Engineer: The target is the ATP-binding protein of a gammaproteobacterial ABC transporter, possibly just one domain: MIDVESLTRYYGKTPAVQQVSFSIDERQIVGLLGHNGAGKTTVMKMLSGYLEPSSGTVLIGGKDLSTDAREIQRRLGYLPENLPIYPEMSIADYLDYAAHLKGLRGDEKRRAIRYSVDATELGARYFDPIGQLSRGFKQRVGVAQAILGEPELLILDEPGNGLDPQQNEHMRELVRDLSSRATVILSTHIMQRWMLFVTACWCSPTASWHWIRRWLRCAKVATCC

The starting design is a 94-residue minibinder: MDAEEYARRILETDDPAEAVRLVAEYREENGGSRDDLFDALLEAVKGASPERREQFEYLAMELGYAVRFVGEDQAKAPYEFFKRHFRRILEELR

A model of the two together, with the target as the first chain:
């Protein structure tokens, strides 16, 4: 369960997110809808623990993100929209680095990496430099790092953006499979591609964020967004 | 020393240990003003494309997280990726 109260973030003088409050139950796929610049990415960065709020609180599993960030981070996976490219690193090197940052060591690290590689079907390319990969495979690498340690919460920023239809279908199937064990929050400006999977959504059509509890109502809001 | 001076020194040094120490030092001395260092770092790349700025922001956040929660020795690699991306941006702005 995620509980957010009065979440606010400024970049300099510019308010990116103002007084956003919502709650998310466990084992849901929740869509954040909105135009580019509506604050979706900023909200997701704050939920991930990477970006500190200017004010407000985030509780994940009853624990405060501001004081328990390390414990929460071990159970949380985050895919940013534009993951920095490490063209000379192999997938193996990159996942080792990402696992290390999550505090995974020894046998636990090896098992976590094996799980991620298997779930994202990257085994054949495991030792290839990331720079040689197609956009679809690079996106899989991003998901592989996000699911290290089998997190209970996955935060996926525009996971299908820039992918062709077949790659998007593969991504949706992967997210569906992951949602059997995790709560998933994803952002998209094209909700129609995700409507079969989203059980609740949260929409910001203008400058305010609105909680929408049911996928049927998400379908109606998505046509207006 | 203010956030802008910390940001300048973090971006100018080639020593990962010094950069990581500066981030840790700023956070210890300025617990209530954490946003100022982050904002100062992002100001240095304001001329970059949106994608490059977002990637730089991610690397800055990862560096801050590593210093705060993983360990200063482990934060050296995040710093090296952060600095490499910064150099790439500078070359693109020339």
């Amino acid at each position: 369960m995620i509980d957010v109260e009065s979440l606010t973030r400024y970049y300099g003088k510019t308010p990116a997110v103002q007084q956003v409050s919502f709650s998310i139950d466990e084992r849901q796929i929740v869509g954040l809808l909105g135009h580019n610049g509506a604050g979706k990415t900023t909200v997701m960065k704050m939920l991930s623990g990477y970006l500190e709020p200017s004010s407000g609180t985030v509780l994940i599993g009853g624990k405060d993100l501001s004081t328990d960030a390390r414990e929460i981070q071990r159970r949380l996976g985050y895919l940013p929209e534009n993951l920095p490219i490490y063209p000379e690193m192999s997938i193996a090197d990159y996942l080792d680095y990402a696992a290390h940052l999550k505090g995974l060591r020894g046998d636990e690290k090896r098992r976590a990496i094996r799980y991620s590689v298997d779930a994202t079907e990257l085994g054949a390319r495991y030792f290839d430099p990331i720079g040689q990969l197609s956009r679809g495979f690079k996106q899989r690498v991003g998901v592989a790092q996000a699911i290290l340690g089998e997190p209970e919460l996955l935060i996926l920023d525009e996971p299908g953006n820039g992918l062709d239809p077949q790659q998007n279908e593969h991504m949706r199937e992967l997210v569906r499979d992951l949602s059997s064990r995790a709560t998933v929050i994803l952002s998209t400006h094209i909700m129609q591609r995700w409507m079969l999977f989203v059980t609740a959504c949260w929409c910001s059509p203008t400058a305010s964020w609105h909680w929408i509890r049911r996928w049927l109502r998400c379908a109606k809001v998505a046509t207006c967004c | 020393m203010d956030a802008e001076e910390y940001a300048r020194r973090i971006l100018e040094t080639d020593d990962p240990a010094e950069a990581v120490r500066l981030v840790a030092e700023y956070r210890e001395e300025n617990g209530g003003s954490r946003d100022d260092l982050f904002d100062a770092l992002l100001e240095a790349v304001k001329g970059a494309s949106p994608e490059r700025r977002e990637q730089f922001e991610y690397l800055a956040m990862e560096l801050g997280y590593a210093v705060r929660f993983v360990g200063e020795d482990q934060a050296k690699a995040p710093y090296e990726f952060f600095k490499r991306h910064f150099r790439r941006i500078l070359e693109e702005l020339r």

How does it sit?

Analyst: Mainly on its fourth and fifth helices. Binder Y58 and L59 lie against target P84, while binder E62, A77, P78 and F81 gather around target Y97. Salt bridges reach target R9, K45, E52 and E88. Every structure and outcome here is computed, not measured.

Engineer: Does Q55->M + Q74->T + R84->K improve recognition of the target?

Analyst: No, predicted recognition worsens sharply. In the parent sequence, these positions touch target N82 and P84, H100, and E88, respectively. The candidate has no reliable placement, so the contacts cannot single out a culprit.

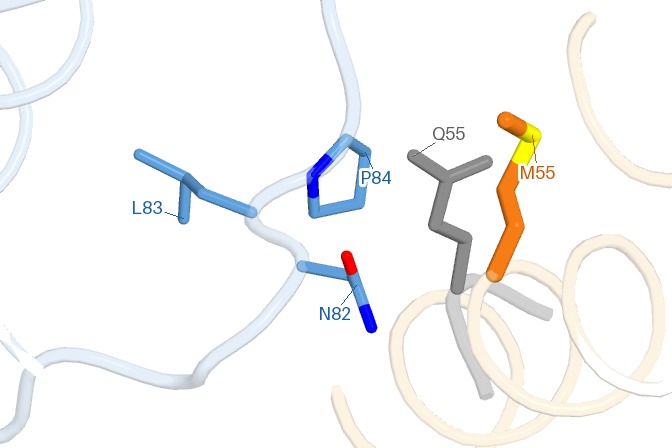
Q55->M overlaid on the parent's pose, with the old side chain gray, the new one orange, and target N82, L83 and P84 blue. These views use one predicted model apiece and draw its polar contacts as dashes; only those that persist from model to model count as bonds in the text.

Engineer: If Q55->K + Y58->W + M61->S were made, would binding suffer?

Analyst: Yes, predicted binding suffers badly, and the docking becomes uncertain. Binder Y58 fits against target Y78, P80, L83 and P84, where tryptophan may be too bulky. Serine may also forfeit methionine's packing against target Y50 and L51.

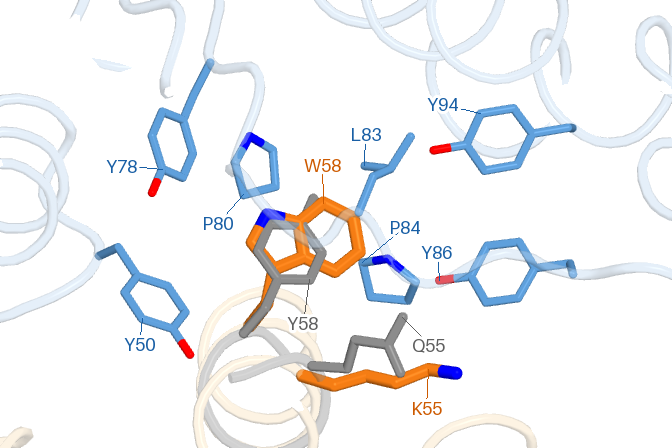
Y58->W and Q55->K near target Y78, P80, L83 and P84.

Engineer: How would a binder carrying F69->A + V70->R fare?

Analyst: Likely far worse than the parent sequence. Binder F69 rests on target A69 and R70, and binder V70 grazes target R70. Lost ring packing or repulsion between arginines could matter, but no dependable structure emerges to distinguish them.

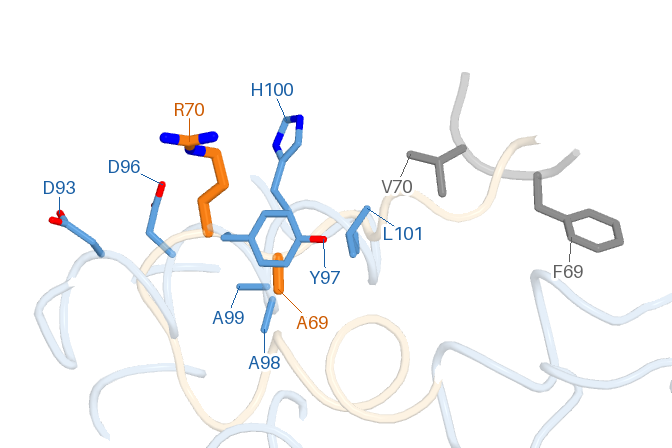
F69->A and V70->R overlaid on the parent's pose, with target Y97, H100 and L101.

Engineer: Which binds more strongly, L42->D + E54->Y + E62->K or the parent sequence?

Analyst: The parent, by a wide predicted margin. Its E54 hydrogen-bonds to target N82 and its E62 to target Y97, and both bonds may be lost in a candidate that finds no clear position. Binder L42 has no lasting target contact, though aspartate there might destabilize the fold.

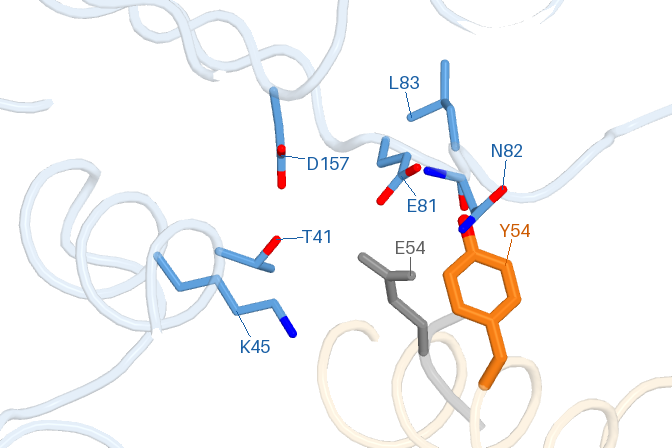
E54->Y overlaid on the parent's pose near target E81, N82 and D157.

Engineer: Is the effect of Y58->F + M61->E + K76->Q on affinity positive, negative or null?

Analyst: Strongly negative, as predicted, with no trustworthy pose. Binder position 58 loses only a hydroxyl, and K76 makes no steady contact. Putting charge where binder M61 meets target Y50 and L51 is a plausible cause, though not isolated.

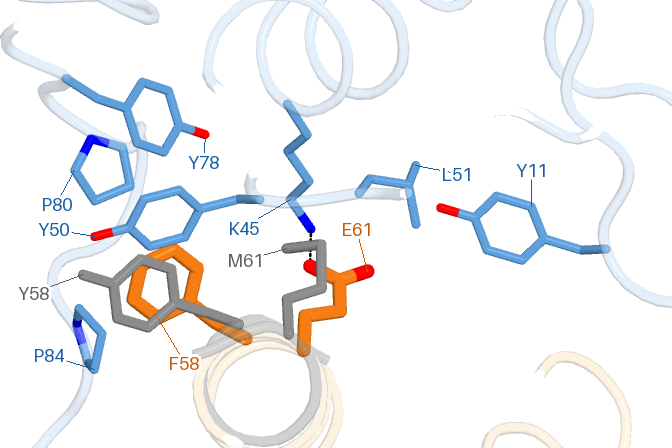
Y58->F and M61->E near target Y50, L51, Y78 and P80.

Engineer: Does binding survive L59->W + V70->R intact?

Analyst: No, modelled binding weakens greatly, leaving the placement unresolved. Binder L59 touches target P84, and the new arginine again replaces a valine beside target R70. Two losses involving V70->R cast suspicion on it, without proof.

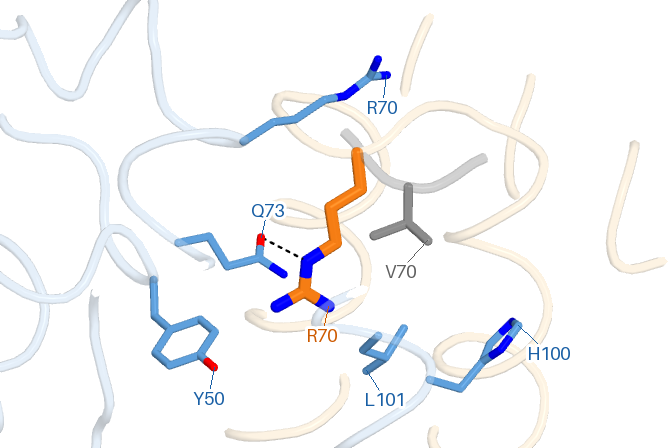
V70->R near target R70, Q73, H100 and L101.

Engineer: Does F69->S + F81->N confer better recognition?

Analyst: No, computed recognition is much poorer. Binder F81 nestles among target Y86, M89 and Y97, and binder F69 covers target A69. Small polar replacements probably give up that hydrophobic packing, though their own contacts cannot be established.

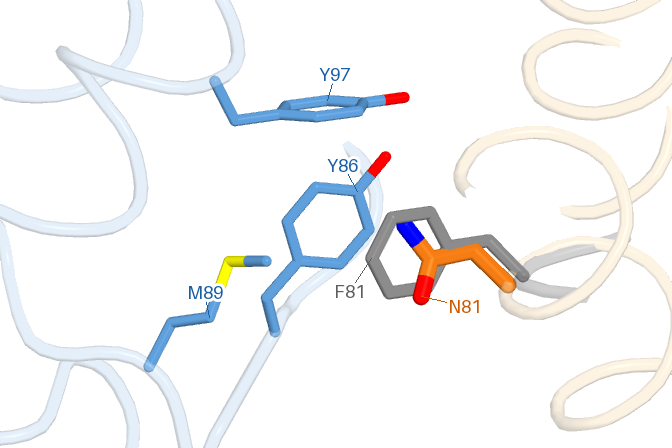
F81->N beside target Y86, M89 and Y97.

Engineer: Would binding suffer with Y58->L + A77->E?

Analyst: Yes, it is predicted to suffer severely, with no settled arrangement. Branched leucine may fit poorly where tyrosine lies along target P80 and P84, and glutamate brings bulk and charge where alanine sits against target Y97.

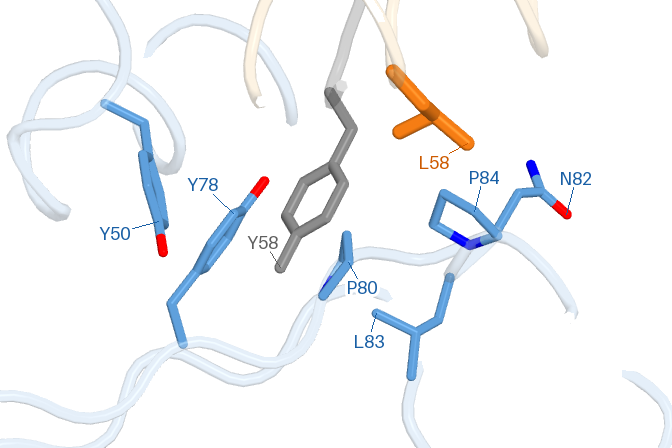
Y58->L overlaid on the parent's pose near target Y78, P80 and P84.

Engineer: Were the binder to carry E54->D + L59->K + F81->Y, how would it fare?

Analyst: Likely much worse. Aspartate shortens the reach toward target N82, lysine puts charge against target P84, and tyrosine adds a hydroxyl near target M89. Any could hurt, and the complex is too uncertain to say which. The starting design remains the parent sequence.

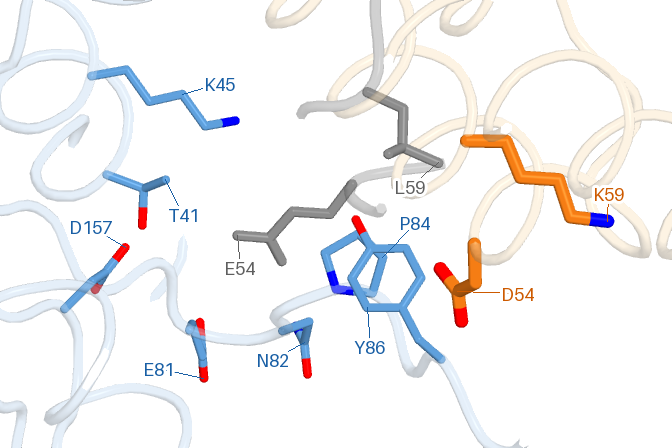
E54->D and L59->K overlaid on the parent's pose near target N82 and P84.

Engineer: Rank S33->T + P78->A against the parent sequence.

Analyst: The candidate is predicted to bind more strongly, and both mutations carry forward. Binder T33 now brushes target E52, while A78 touches target Y97 more lightly than proline does. Binder Q74 gains packing with target L101, and binder H85 a backbone hydrogen bond with target Y86, although binder D39 loses its salt bridge to target R9. Removing proline may let the fifth helix settle better, but its contribution is not isolated.

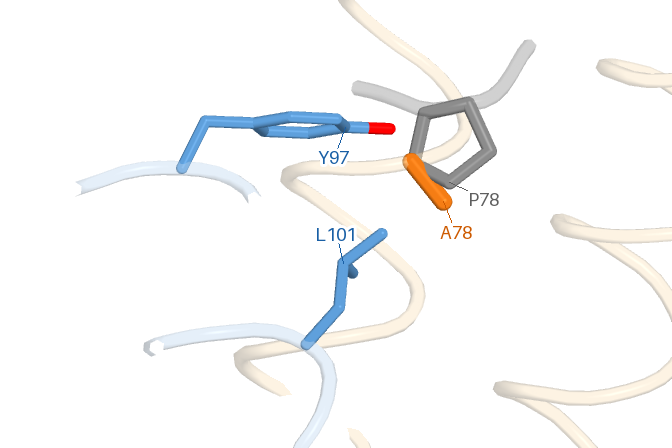
P78->A beside target Y97 and L101.

Engineer: What is the effect of Y58->M + F69->A on affinity?

Analyst: The predicted effect is strongly positive, making this the parent sequence. Binder M58 keeps tyrosine's contacts with target Y50, Y78 and P80, but not L83 and P84. The new alanine still touches target A69, and binder R68 gains a hydrogen bond to the backbone of target G49. Slimmer side chains may let the fourth helix seat better. F69->A is evidently tolerable here, adding to the suspicion around V70->R.

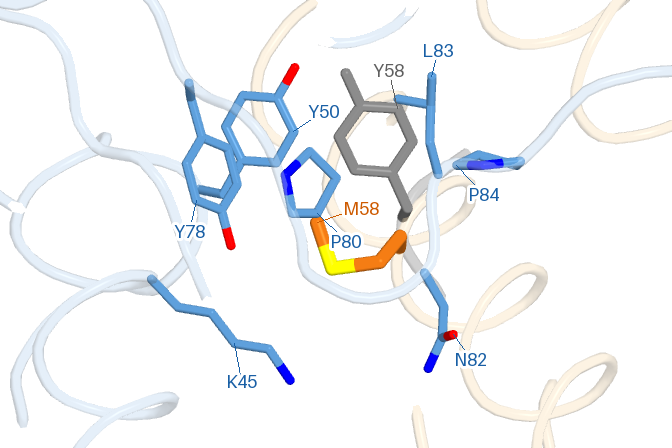
Y58->M among target Y50, Y78, P80 and P84.

Engineer: Does binding come through L59->W + H85->F intact?

Analyst: No, expected binding weakens drastically, and no convincing pose remains. Binder L59 meets target P84, while binder H85 has packing and a backbone hydrogen bond with target Y86. Nonpolar phenylalanine may disturb that arrangement, or tryptophan may crowd its neighbours.

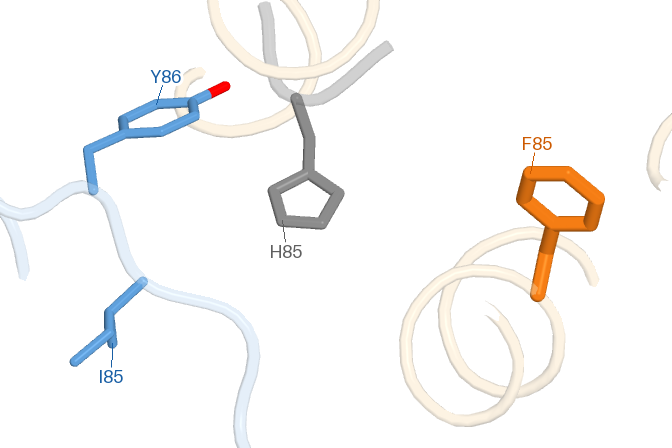
H85->F overlaid on the parent's pose beside target I85 and Y86.

Engineer: Does L59->W + D73->E + F81->M improve recognition?

Analyst: Yes, predicted recognition improves, and all three join the parent sequence. Binder W59 extends beyond target P84 to Y86 and Y97. Binder M81 retains target Y86, M89 and Y97 but releases P84, and binder E73 gains a backbone hydrogen bond with target H100. Since L59->W also appears in two losing candidates, flexible methionine may be making room for its large ring, although that is an inference.

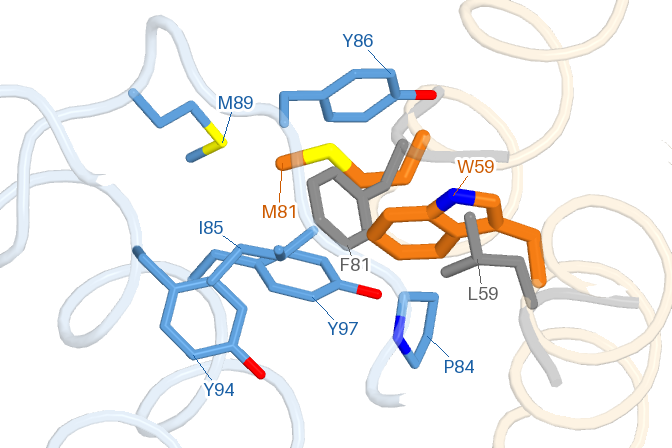
F81->M and L59->W among target P84, Y86, M89 and Y97.

Engineer: If M61->E + K83->L were made, would binding suffer?

Analyst: Yes, heavily, according to the prediction. Binder M61 now leans on target K45, and binder K83 has no persistent contact. Glutamate might seem a natural partner for lysine, yet the candidate cannot be placed reliably. Methionine's nonpolar packing may matter more than a possible charge pair.

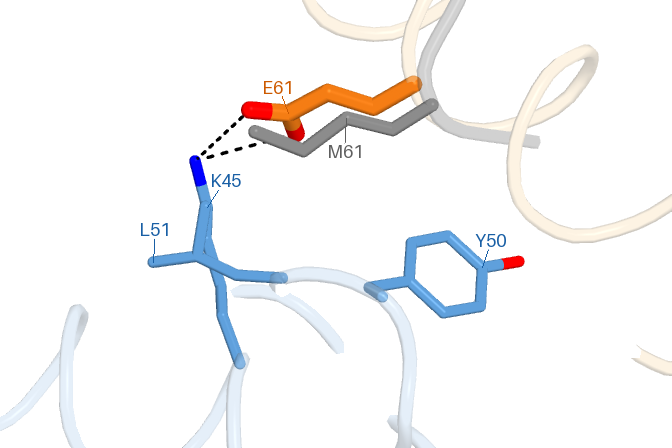
M61->E near target K45, Y50 and L51.

Engineer: How would R34->K + R84->Y fare against the parent sequence?

Analyst: Likely worse. Binder K34 keeps the charge but loses arginine's packing and salt bridge with target E52, perhaps through shorter reach. Binder Y84 still touches target Y86 but trades a salt bridge with target E88 for a hydrogen bond. Binder H85 also lets go of target Y86.

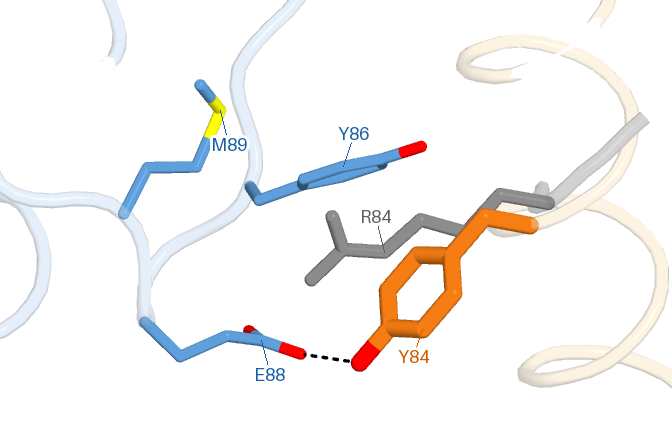
R84->Y beside target Y86, E88 and M89.

Engineer: Which is stronger, Q55->D + M61->L + A77->G or the parent sequence?

Analyst: The parent is predicted to bind far more strongly. Aspartate loses glutamine's hydrogen bonds to the backbone of target L83 and I85, and glycine scarcely reaches target Y97. Leucine adds contact with target Y50 and L51, but the binder shifts, and its E54 loses the hydrogen bond to target N82. The extra packing apparently cannot compensate.

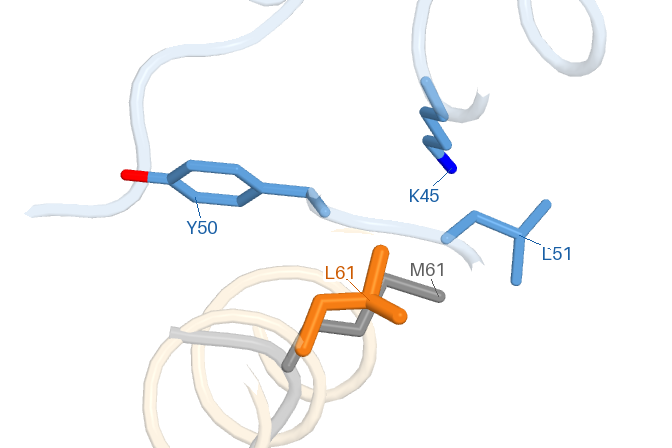
M61->L beside target K45, Y50 and L51.

Engineer: Is A69->E + M81->L positive, negative or null for affinity?

Analyst: Very negative in the prediction, with no well-defined pose. Glutamate may crowd the spot where alanine meets target A69 and Q73. Leucine is hydrophobic, but its branching may not follow methionine's path among target Y86, M89 and Y97.

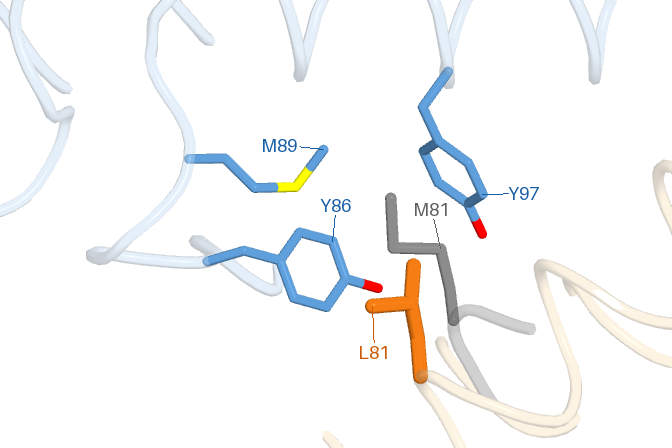
M81->L among target Y86, M89 and Y97.

Engineer: Does binding survive R27->I + D35->N intact?

Analyst: Yes, predicted binding is about the same, so the parent sequence stays. Isoleucine drops the salt bridge to target E52, and asparagine replaces the one to target R9 with a hydrogen bond. New contacts, including a salt bridge from binder E57 to target K45, may offset the losses.

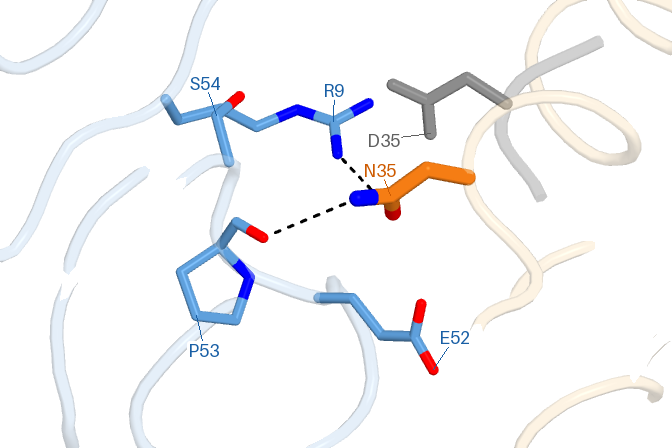
D35->N near target R9 and E52.

Engineer: Which design is best overall?

Analyst: The one carrying S33->T + Y58->M + L59->W + F69->A + D73->E + P78->A + F81->M. It is predicted to bind far better than the start, with a confidently modelled interface: MDAEEYARRILETDDPAEAVRLVAEYREENGGTRDDLFDALLEAVKGASPERREQFEMWAMELGYAVRAVGEEQAKAAYEMFKRHFRRILEELR

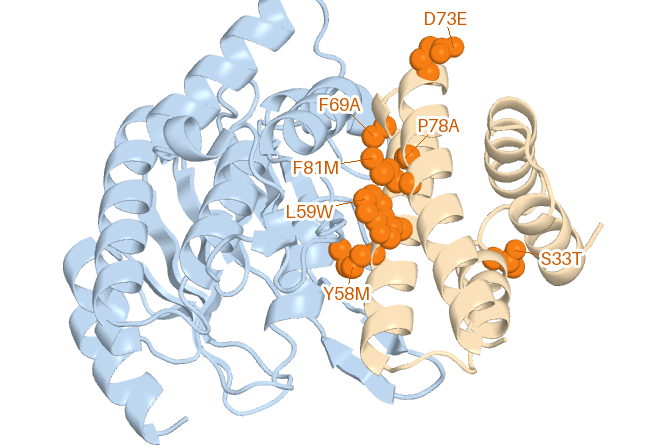
The whole final complex, target pale blue and binder pale orange, with side chains that differ from the start as orange spheres.

Engineer: What does this target want from a binder?

Analyst: The predictions favor a closely fitted hydrophobic face on the fourth and fifth helices, though every mutation is judged in combination. That means flexible binder M58 against target P80 and P84, aromatic W59 and unbranched M81 against target Y86 and Y97, methionine at binder position 61, and small alanines at 69, 77 and 78.

Around that face, they favor hydrogen bonds from binder E54 to target N82, Q55 to the target backbone, E62 to target Y50 and Y97, and H85 to target Y86. Binder arginines 34 and 68 pair with target E52, and binder arginines 84 and 88 with target E88, whereas the salt bridges of binder R27 and D35 look dispensable.

They disfavor candidates with arginine at binder position 70, glutamate at 61, 69 or 77, leucine at 58 or 81, or methionine, lysine or aspartate in place of Q55.